Q: The target is YkgJ family cysteine cluster protein from Novosphingobium, and the binder is a nanobody; both are numbered straight along the chains shown.
Target sequence: MSAAAPDLTLESRLCLACGLCCDGTLYEDAKIREDEISDVESIGLTTSRNAQGHPTFAFACHYLDGACCTRYEQWRPSVCSKFFCRVQQRARAGELTEGQALEKIAAARQLVTEVKAVLPDGMPIVEARHHFTRIAARQPDLSPIEARFAVKMFVLERFLDLEFRKADKGHLPAASTSSTPA
Starting nanobody: QVQLVESGGGLVQAGGSLRLSCAASGRTSSIQVMGWFRQAPGKEREFVAAIFLFLGETYYADSVKGRFTISRDNAKNTVYLQMNSLKPEDTAVYYCAARERPFGGGFGEDDFDYWGQGTQVTVSS

Folding the sequences together gives this model.
């Protein structure tokens, strides 16, 4: 676990305390560039393509240990260093202090712990949203355990949408395109 | 396939009230969020209000908080927008919208899957 990162940027310190992208809580996969596919596969990550044809790799990432990426000081797909969640963006913009950002991260991680306690055995957090959708479509006829999961999942997901995923105008993931063709 | 039909629009004087309705039909059991948008002439369509059907949680644009109330009647697959204290600035075509995805999006146009044809609301001064 990387406990010593005193010279990192604010965004990096927050990311290393969080882990919610890499564990699949916030997102199911990451978009990569076409020219990165071979390199991503060379470090043992499996690539695929999303519905729009963009190459991706799936979360949970096996380089995540606790909240820390074990490849943080090594080559990583560009998205890993160029994507910032809304909490990181607001902290960079001065709208949140580092302490306030860490409080939001801690709150989210606590809610994740609560959902994990009521997930079906063996189900990873990255699959929880799909599980919710399946049981919610069966509507009002939920078992007690399904109901407990659904309420905790709803609370978590609304918090994530409001605080972490809500689109930040002008701070989309760093464009993979540059003045040089990939 | 989901179809949405709005009703209840019309002409009203400033300070008045209107209640819009949105009747959903088709495969409605897959819908997780319903909401309202509006578009004034020459402007972009903007979010007004949304309701999450699972727990009934509601959200409102700042410009309508305290004046508008979104609600639902699950027995009729109908969502309502009660608009009170109307202002000329509320004049717009109001659209019902619905989405199947409960999470992972905001309240932008691109976050909703189904749209009604719209109903005109005109608030005279």
């Amino acid at each position: 676990m990387s406990a010593a990162a005193p010279d990192l940027t604010l965004e990096s310190r927050l990311c290393l305390a969080c882990g919610l992208c890499c564990d699949g809580t916030l997102y199911e996969d990451a978009k990569i560039r076409e020219d990165e596919i071979s390199d991503v596969e060379s470090i043992g990550l499996t690539t695929s393509r999303n519905a729009q044809g963009h190459p991706t790799f799936a979360f949970a990432c096996h380089y995540l240990d606790g909240a820390c990426c074990t490849r943080y000081e090594q080559w990583r797909p560009s998205v890993c260093s160029k994507f910032f969640c809304r909490v990181q963006q607001r902290a960079r913009a001065g709208e949140l202090t580092e302490g306030q950002a860490l409080e939001k991260i801690a709150a989210a991680r606590q809610l994740v712990t609560e959902v994990k306690a009521v997930l079906p055995d063996g189900m990873p957090i990255v699959e929880a949203r799909h599980h919710f959708t399946r049981i919610a479509a069966r509507q009002p006829d939920l078992s007690p355990i399904e109901a407990r999961f659904a309420v905790k999942m709803f609370v978590l997901e609304r918090f994530l949408d409001l605080e972490f995923r809500k689109a930040d105008k002008g701070h989309l993931p760093a464009a993979s395109t540059s003045s040089t063709p990939a | 396939q989901v179809q949405l039909v709005e009703s209840g629009g019309g002409l009203v004087q400033a300070g008045g009230s209107l209640r819009l309705s949105c009747a959903a039909s088709g495969r409605t059991s897959s819908i997780q969020v319903m909401g309202w948008f509006r578009q004034a002439p020459g402007k972009e369509r903007e979010f007004v209000a949304a309701i999450f059907l699972f727990l009934g949680e509601t959200y409102y644009a700042d410009s309508v908080k305290g004046r508008f109330t979104i609600s639902r009647d699950n027995a009729k697959n109908t969502v309502y927008l009660q608009m009170n204290s109307l202002k000329p600035e509320d004049t717009a075509v109001y659209y019902c919208a619905a989405r199947e995805r409960p999470f992972g999006g905001g309240f932008g146009e691109d976050d909703f899957d189904y749209w009604g044809q719209g109903t005109q609301v005109t608030v005279s001064s």
Everything said here about structure or outcome is a structure model's prediction, with no experiment behind it yet. Trial 1 makes one mutation in CDR2, F54W. What does it do?

A: In the starting design, the binder's F54 packs against F132, A150, V151 and F154 of the target, a largely nonpolar patch. F54W is computed to be strongly unfavorable, so the start remains the best design so far. The model no longer settles on a reliable placement, leaving no new contacts to read. Perhaps the larger, double-ringed tryptophan does not fit where phenylalanine does.

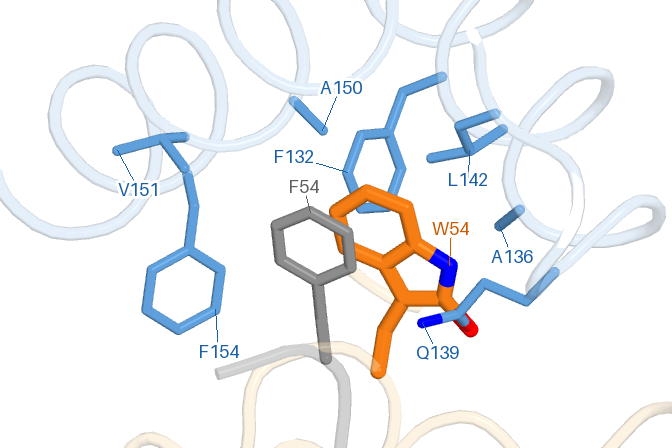
F54W, with the old side chain in gray, the new one in orange and target residues including F132, A150, V151 and F154 in blue. Here and below, any dashes link polar atoms that lie close in one sampled model; some don't hold up in repeat predictions, and the text doesn't count them.

Q: Trial 2 moves one residue along CDR2, with L55T. What does L55 touch, and what follows?

A: L55 lies against the target's F154. The mutation is far inferior by the score and is dropped. T55 still reaches F154, but the neighboring F54 loses its own contact with that ring. Threonine is smaller and more polar than leucine, which probably suits a greasy aromatic neighbor less well.

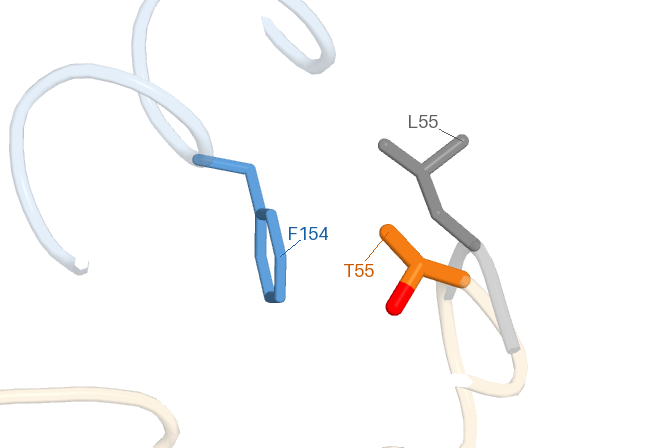
L55T beside the target's F154.

Q: Trial 3 tries another residue there, L55M, together with D111L in CDR3. How does the pair fare?

A: L55 again starts against F154, while D111 has no steady contact with the target. The pair is superior by the score and becomes the best design so far. M55 keeps the contact with F154, and L111 gains nothing lasting. Y59 even loses its hydrogen bond to, and packing on, the target's R158. The contacts therefore don't explain the gain, and the trial can't say which mutation earns it.

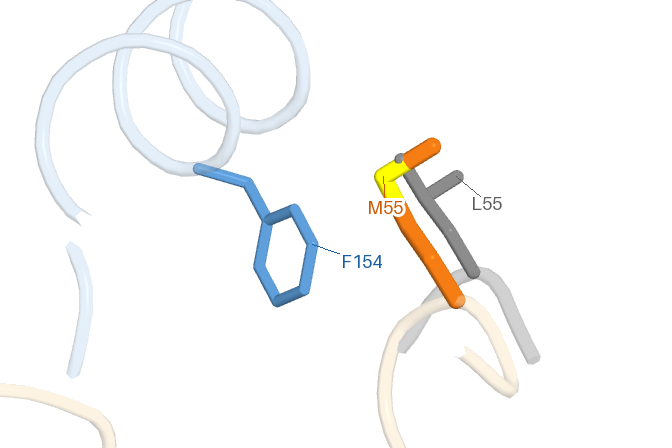
L55M beside the target's F154.

Q: Trial 4 puts R101L, in CDR3, into that new best design. Does R101 do much at the interface?

A: Very little: it only brushes the target's T177. Even so, R101L is computed to be unfavorable, and the design carried forward keeps R101. L101 finds no steady partner. Losing one glancing contact hardly accounts for the result, so the cause stays open.

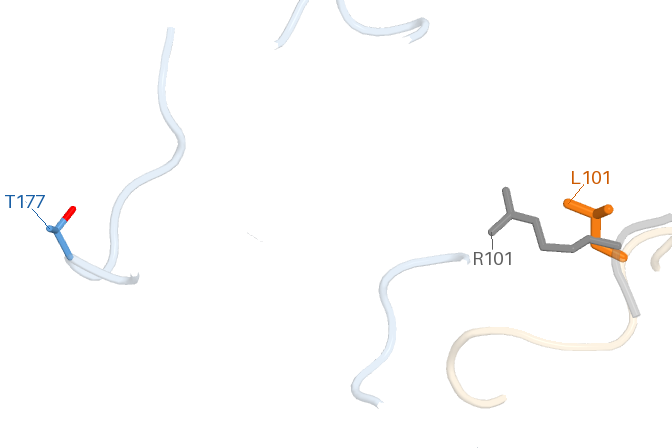
R101L near the target's T177.

Q: Trial 5 combines F54I in CDR2 with G105N and G106L in CDR3. What do the three old residues do?

A: F54 packs on F132, Q139 and A150. G105 passes close to D161, P173, A174 and A175, and G106 makes a backbone-to-backbone hydrogen bond with P173. The triple mutation is far inferior by the score, and the best design so far stands. No dependable pose emerges. Isoleucine lacks the aromatic ring of F54, and both glycines gain bulk; any of these changes could be responsible.

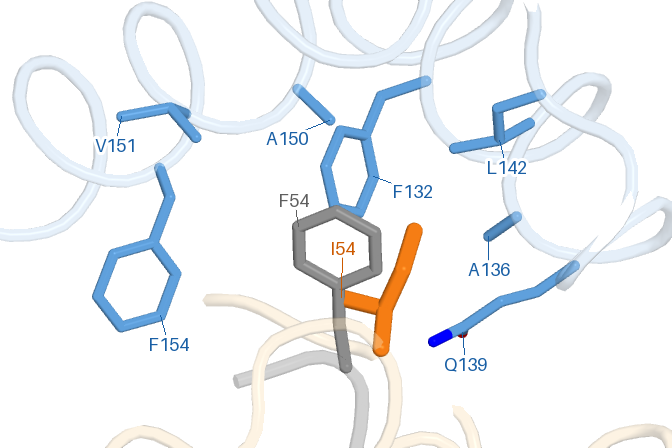
F54I, with target residues including F132, Q139, A150 and F154.

Q: Trial 6 changes two more phenylalanines, F52L in CDR2 and F103P in CDR3. Where do they sit?

A: F52 packs on the target's F154 and R158, and F103 on F132, F154 and E157. Together the mutations are computed to be strongly unfavorable, and neither is kept. The model again gives no trustworthy placement. Both remove an aromatic ring from around F154, a plausible cause, but the trial can't divide the blame.

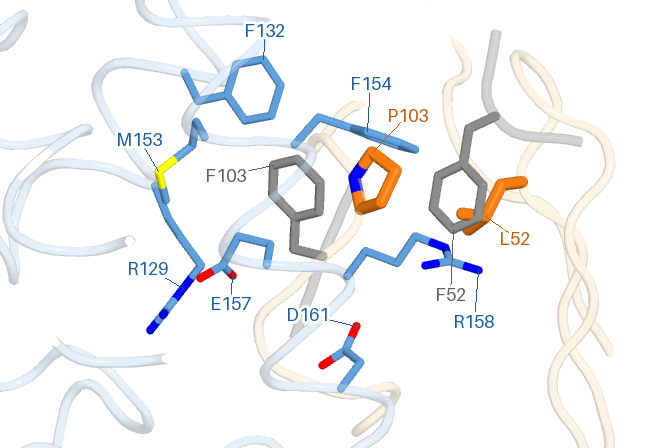
F52L and F103P, with target residues including F132, F154, E157 and R158.

Q: Trial 7 takes one mutation from each CDR: S29Y, Y59I and F103H. What is at stake?

A: S29 in CDR1 just grazes A137, Y59 in CDR2 packs on L172, and F103 in CDR3 keeps its place against F132, F154 and E157. By the score the set is inferior by a wide margin, so the best design so far is unchanged. Its pose is too uncertain to interpret. Histidine is more polar than phenylalanine and may suit F132 and F154 poorly, but the other two mutations remain possible causes.

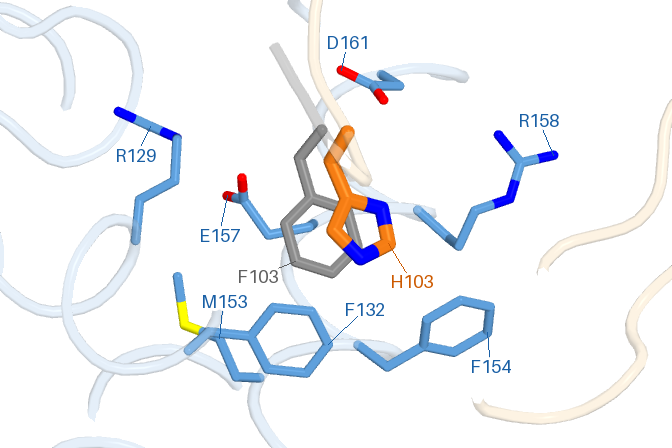
F103H, with target residues including F132, F154 and E157.

Q: Trial 8 stays in CDR3 with G105A and L111P. Is either residue well anchored?

A: Not firmly. G105 lies loosely near D161, P173, A174 and A175, and L111 has no steady contact. The pair is inferior by the score and is set aside. The binder shifts, A105 now packs on R129, and P111 still touches nothing lasting. Y59 regains its hydrogen bond to R158 and packs on R158 and P173, so extra contacts alone don't guarantee a better score. Which mutation does the harm is unclear.

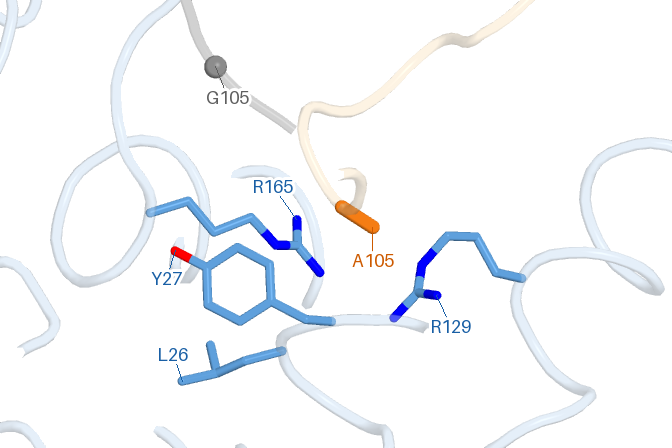
G105A, with the old binder laid onto the new pose, near the target's L26, Y27, R129 and R165.

Q: Trial 9 is D110E, a longer side chain with the same charge. Does the extra reach matter?

A: D110, in CDR3, has no steady contact. The mutation is computed to be neutral, about level with the best design so far, and isn't carried forward. E110 now skims the target's K169. The charges are opposite, but so light a touch probably adds little.

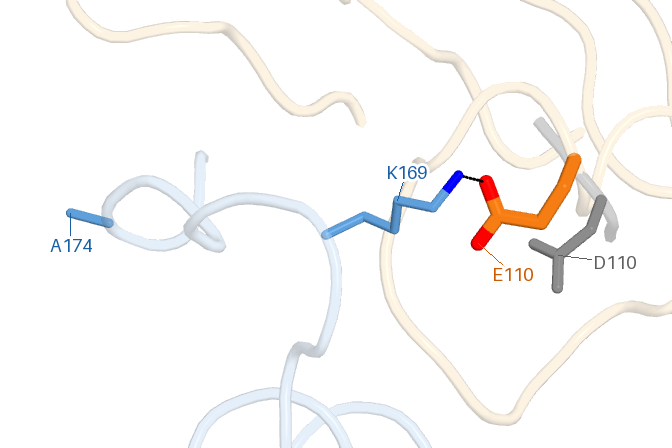
D110E near the target's K169 and A174.

Q: Trial 10 returns to F52, this time with F52I alone. What does that show?

A: F52 still packs on F154 and R158. Its replacement is computed to be strongly unfavorable, and F52 stays. No confident placement remains. With nothing else changed, the loss belongs to this mutation, and the likely reason is that isoleucine, though nonpolar, has no aromatic ring to offer F154 and R158.

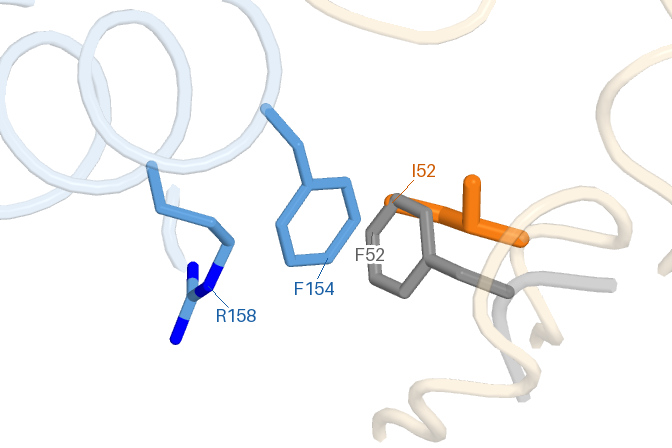
F52I beside the target's F154 and R158.

Q: Trial 11 is E57M, also in CDR2. What does the glutamate contribute?

A: E57 packs on F154 and R158 and forms a salt bridge with R158. E57M is inferior by the score, so E57 is kept. M57 holds on to F154 only. As the pose shifts, F54 gains V151 and Y59 packs on R158, while M55 loses F154. The missing negative charge opposite R158 is the likeliest reason.

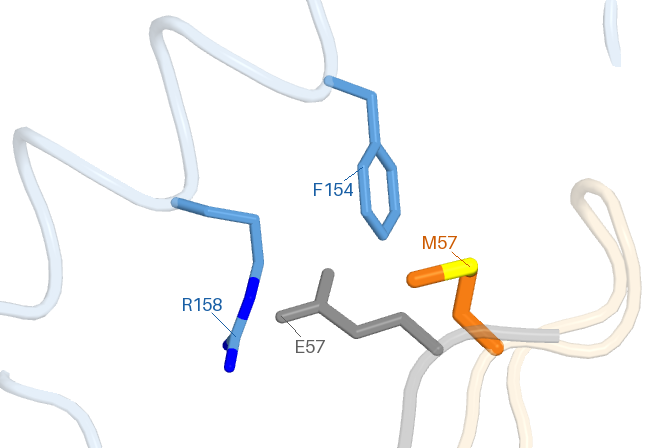
E57M beside the target's F154 and R158.

Q: Trial 12 pairs G106S with L111I in CDR3. What might change?

A: G106 supplies the backbone hydrogen bond with P173, and L111 has no steady partner. The pair is computed to be unfavorable, and the best design so far holds. The binder settles in a different pose, where S106 hydrogen-bonds to the target's D29 and N50 and I111 packs on Y27, R165 and A167. These new contacts evidently don't make up for the old arrangement, though the two mutations can't be told apart.

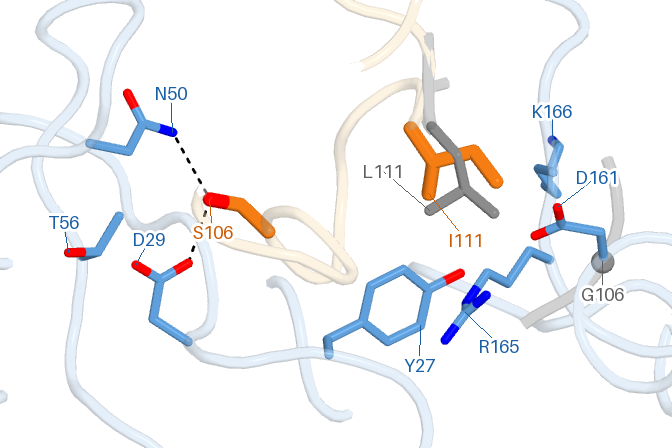
G106S and L111I, with the old binder laid onto the new pose, near target residues including Y27, D29, N50 and R165.

Q: Trial 13 is G105P alone. G105 has only loose contacts, so what can proline do?

A: Those contacts are with D161, P173, A174 and A175. G105P is superior by the score and becomes the best design so far. P105 packs on R165, K166, A167 and L172. Proline offers nonpolar surface that glycine lacks, which probably helps here.

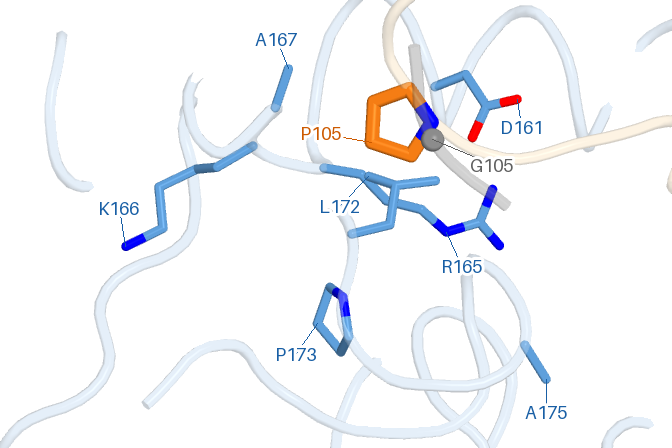
G105P, with target residues including R165, K166, A167 and L172.

Q: Trial 14 builds on that with Q32H in CDR1, Y59I in CDR2 and L111D in CDR3. What do the old residues hold?

A: Q32 brushes F132 and A136. Y59 hydrogen-bonds to R158 and packs on R158 and L162, and L111 packs on L172. The set is computed to be favorable, and all three mutations are carried forward. H32 lightly touches T133 and A136, I59 turns to L172 and P173, and D111, the starting residue restored, has no steady contact. The pose shifts, and F107 now packs on L172. Nonpolar isoleucine suits L172 and P173, but its share of the gain isn't isolated.

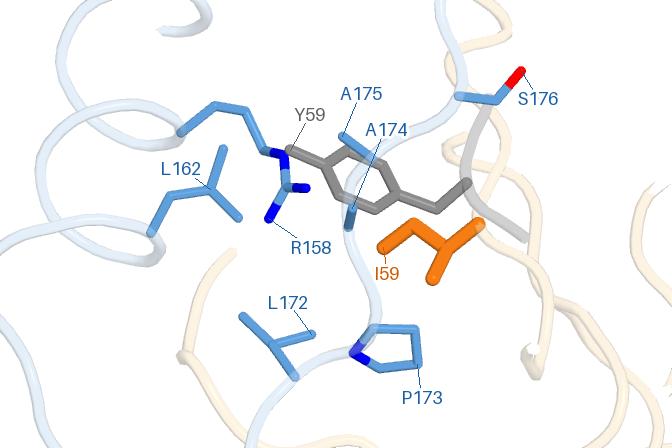
Y59I, with target residues including R158, L162, L172 and P173.

Q: Trial 15 combines H32S, G56A in CDR2 and F103L. Does leucine serve at 103?

A: H32 touches T133 and A136 lightly, G56 grazes S178 and S179, and F103 packs on F132, F154 and E157. The trio is far inferior by the score and is rejected. S32 and A56 have no steady contacts, yet L103 reaches R129 as well as F103's old partners, in a different pose. Leucine's missing aromatic ring may matter more than the number of neighbors, though the trial doesn't isolate it.

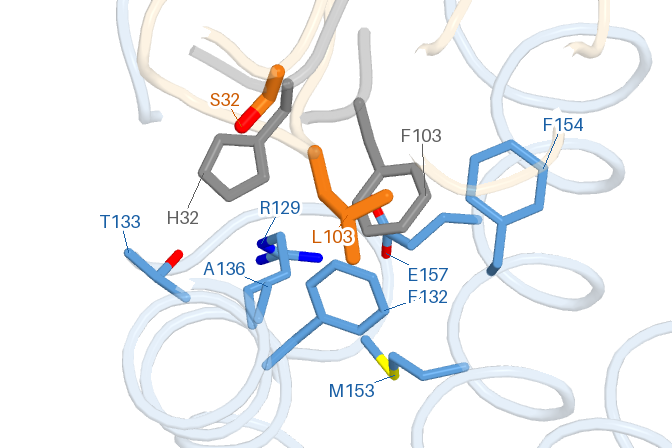
H32S and F103L, with target residues including F132, T133, A136 and F154.

Q: Trial 16 also has H32S, now with M55N and E57S. What do they replace?

A: Besides H32's light touches, M55 packs on V151, F154 and P181, and E57 packs on F154, R158 and S179 with its salt bridge to R158. The combination is computed to be unfavorable, and the best design so far stays. N55 keeps only F154, S57 merely grazes F154 and R158, and S32 has no steady contact. F54 also loses V151, and F107 loses L172. Less nonpolar surface at 55 and no charge at 57 are both likely contributors.

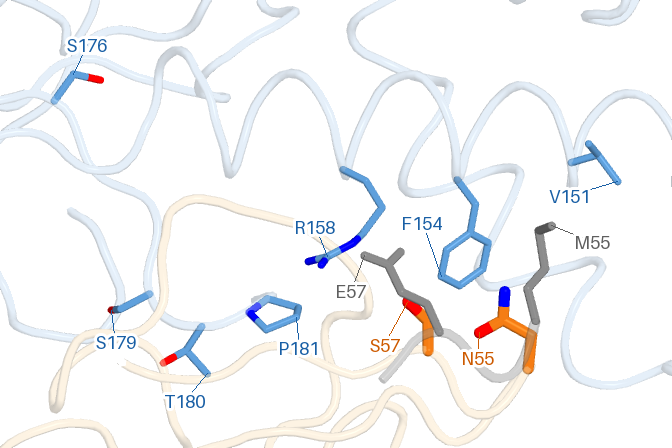
M55N and E57S, with target residues including V151, F154, R158 and P181.

Q: Trial 17 is M55P, I59Y and P105G. What is being exchanged?

A: M55 has the partners just named, I59 packs on L172 and P173, and P105 on D161, R165, K166 and A167. The set is inferior by the score, by a large margin, and is not kept. P55 retains only F154, Y59 returns to R158 with a hydrogen bond, and G105 just brushes D161. F54 gains A136 but loses V151 and F154, and E57 no longer packs on R158. The lost nonpolar contact at 55 and 105 may explain much of this, but the mutations aren't separated.

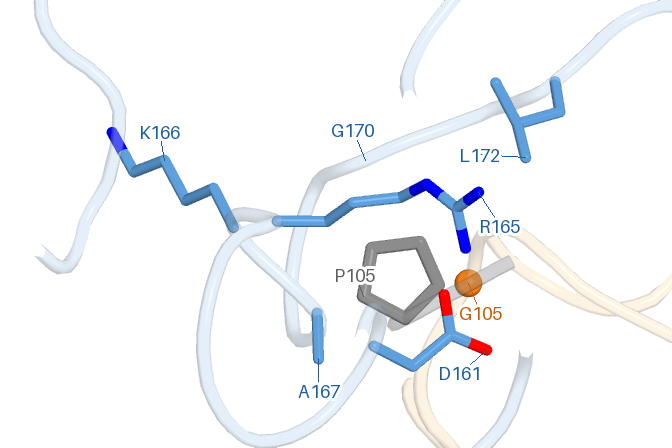
P105G, with target residues including D161, R165, K166 and A167.

Q: Which design finishes best, and how does it differ from the start?

A: It is the one from trial 14, with Q32H, L55M, Y59I and G105P relative to the start. It is far superior to the start by the score, and its predicted interface is confident.
Final nanobody: QVQLVESGGGLVQAGGSLRLSCAASGRTSSIHVMGWFRQAPGKEREFVAAIFLFMGETIYADSVKGRFTISRDNAKNTVYLQMNSLKPEDTAVYYCAARERPFGPGFGEDDFDYWGQGTQVTVSS

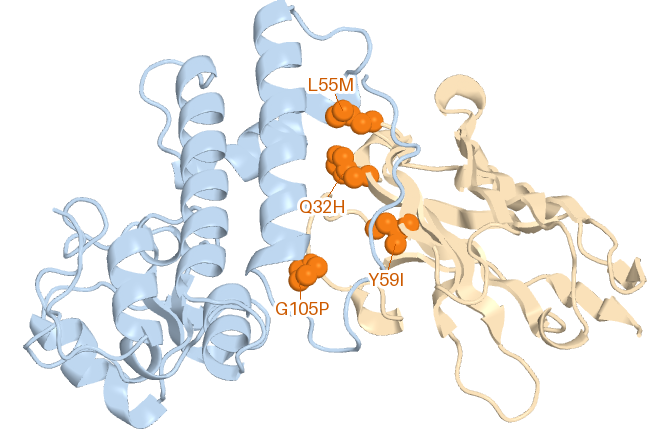
The whole final complex, with the target in pale blue, the binder in pale orange and the side chains that differ from the start as orange spheres.

Q: What, then, does this target ask of a binder?

A: The predictions favor an aromatic core: phenylalanine at 52, 54 and 103, around the target's F132 and F154. The cases at 52 and 54 rest on single mutations, and even tryptophan fails at 54; at 103, every replacement comes with others. Position 55 favors a flexible nonpolar side chain, with methionine in the best design and threonine clearly poor. Position 57 favors a negative charge facing R158.

In CDR3, proline at 105 is favored by a clean test. G104 gives a backbone hydrogen bond to D161, and G106 seems best left alone, though its replacements were never tried singly. Isoleucine at 59 works against L172 and P173 in the best design, but its own effect is unproven. The predictions advise against polar or ring-free substitutes in the aromatic core, against losing the charge at 57, and against judging a mutation by new contacts alone.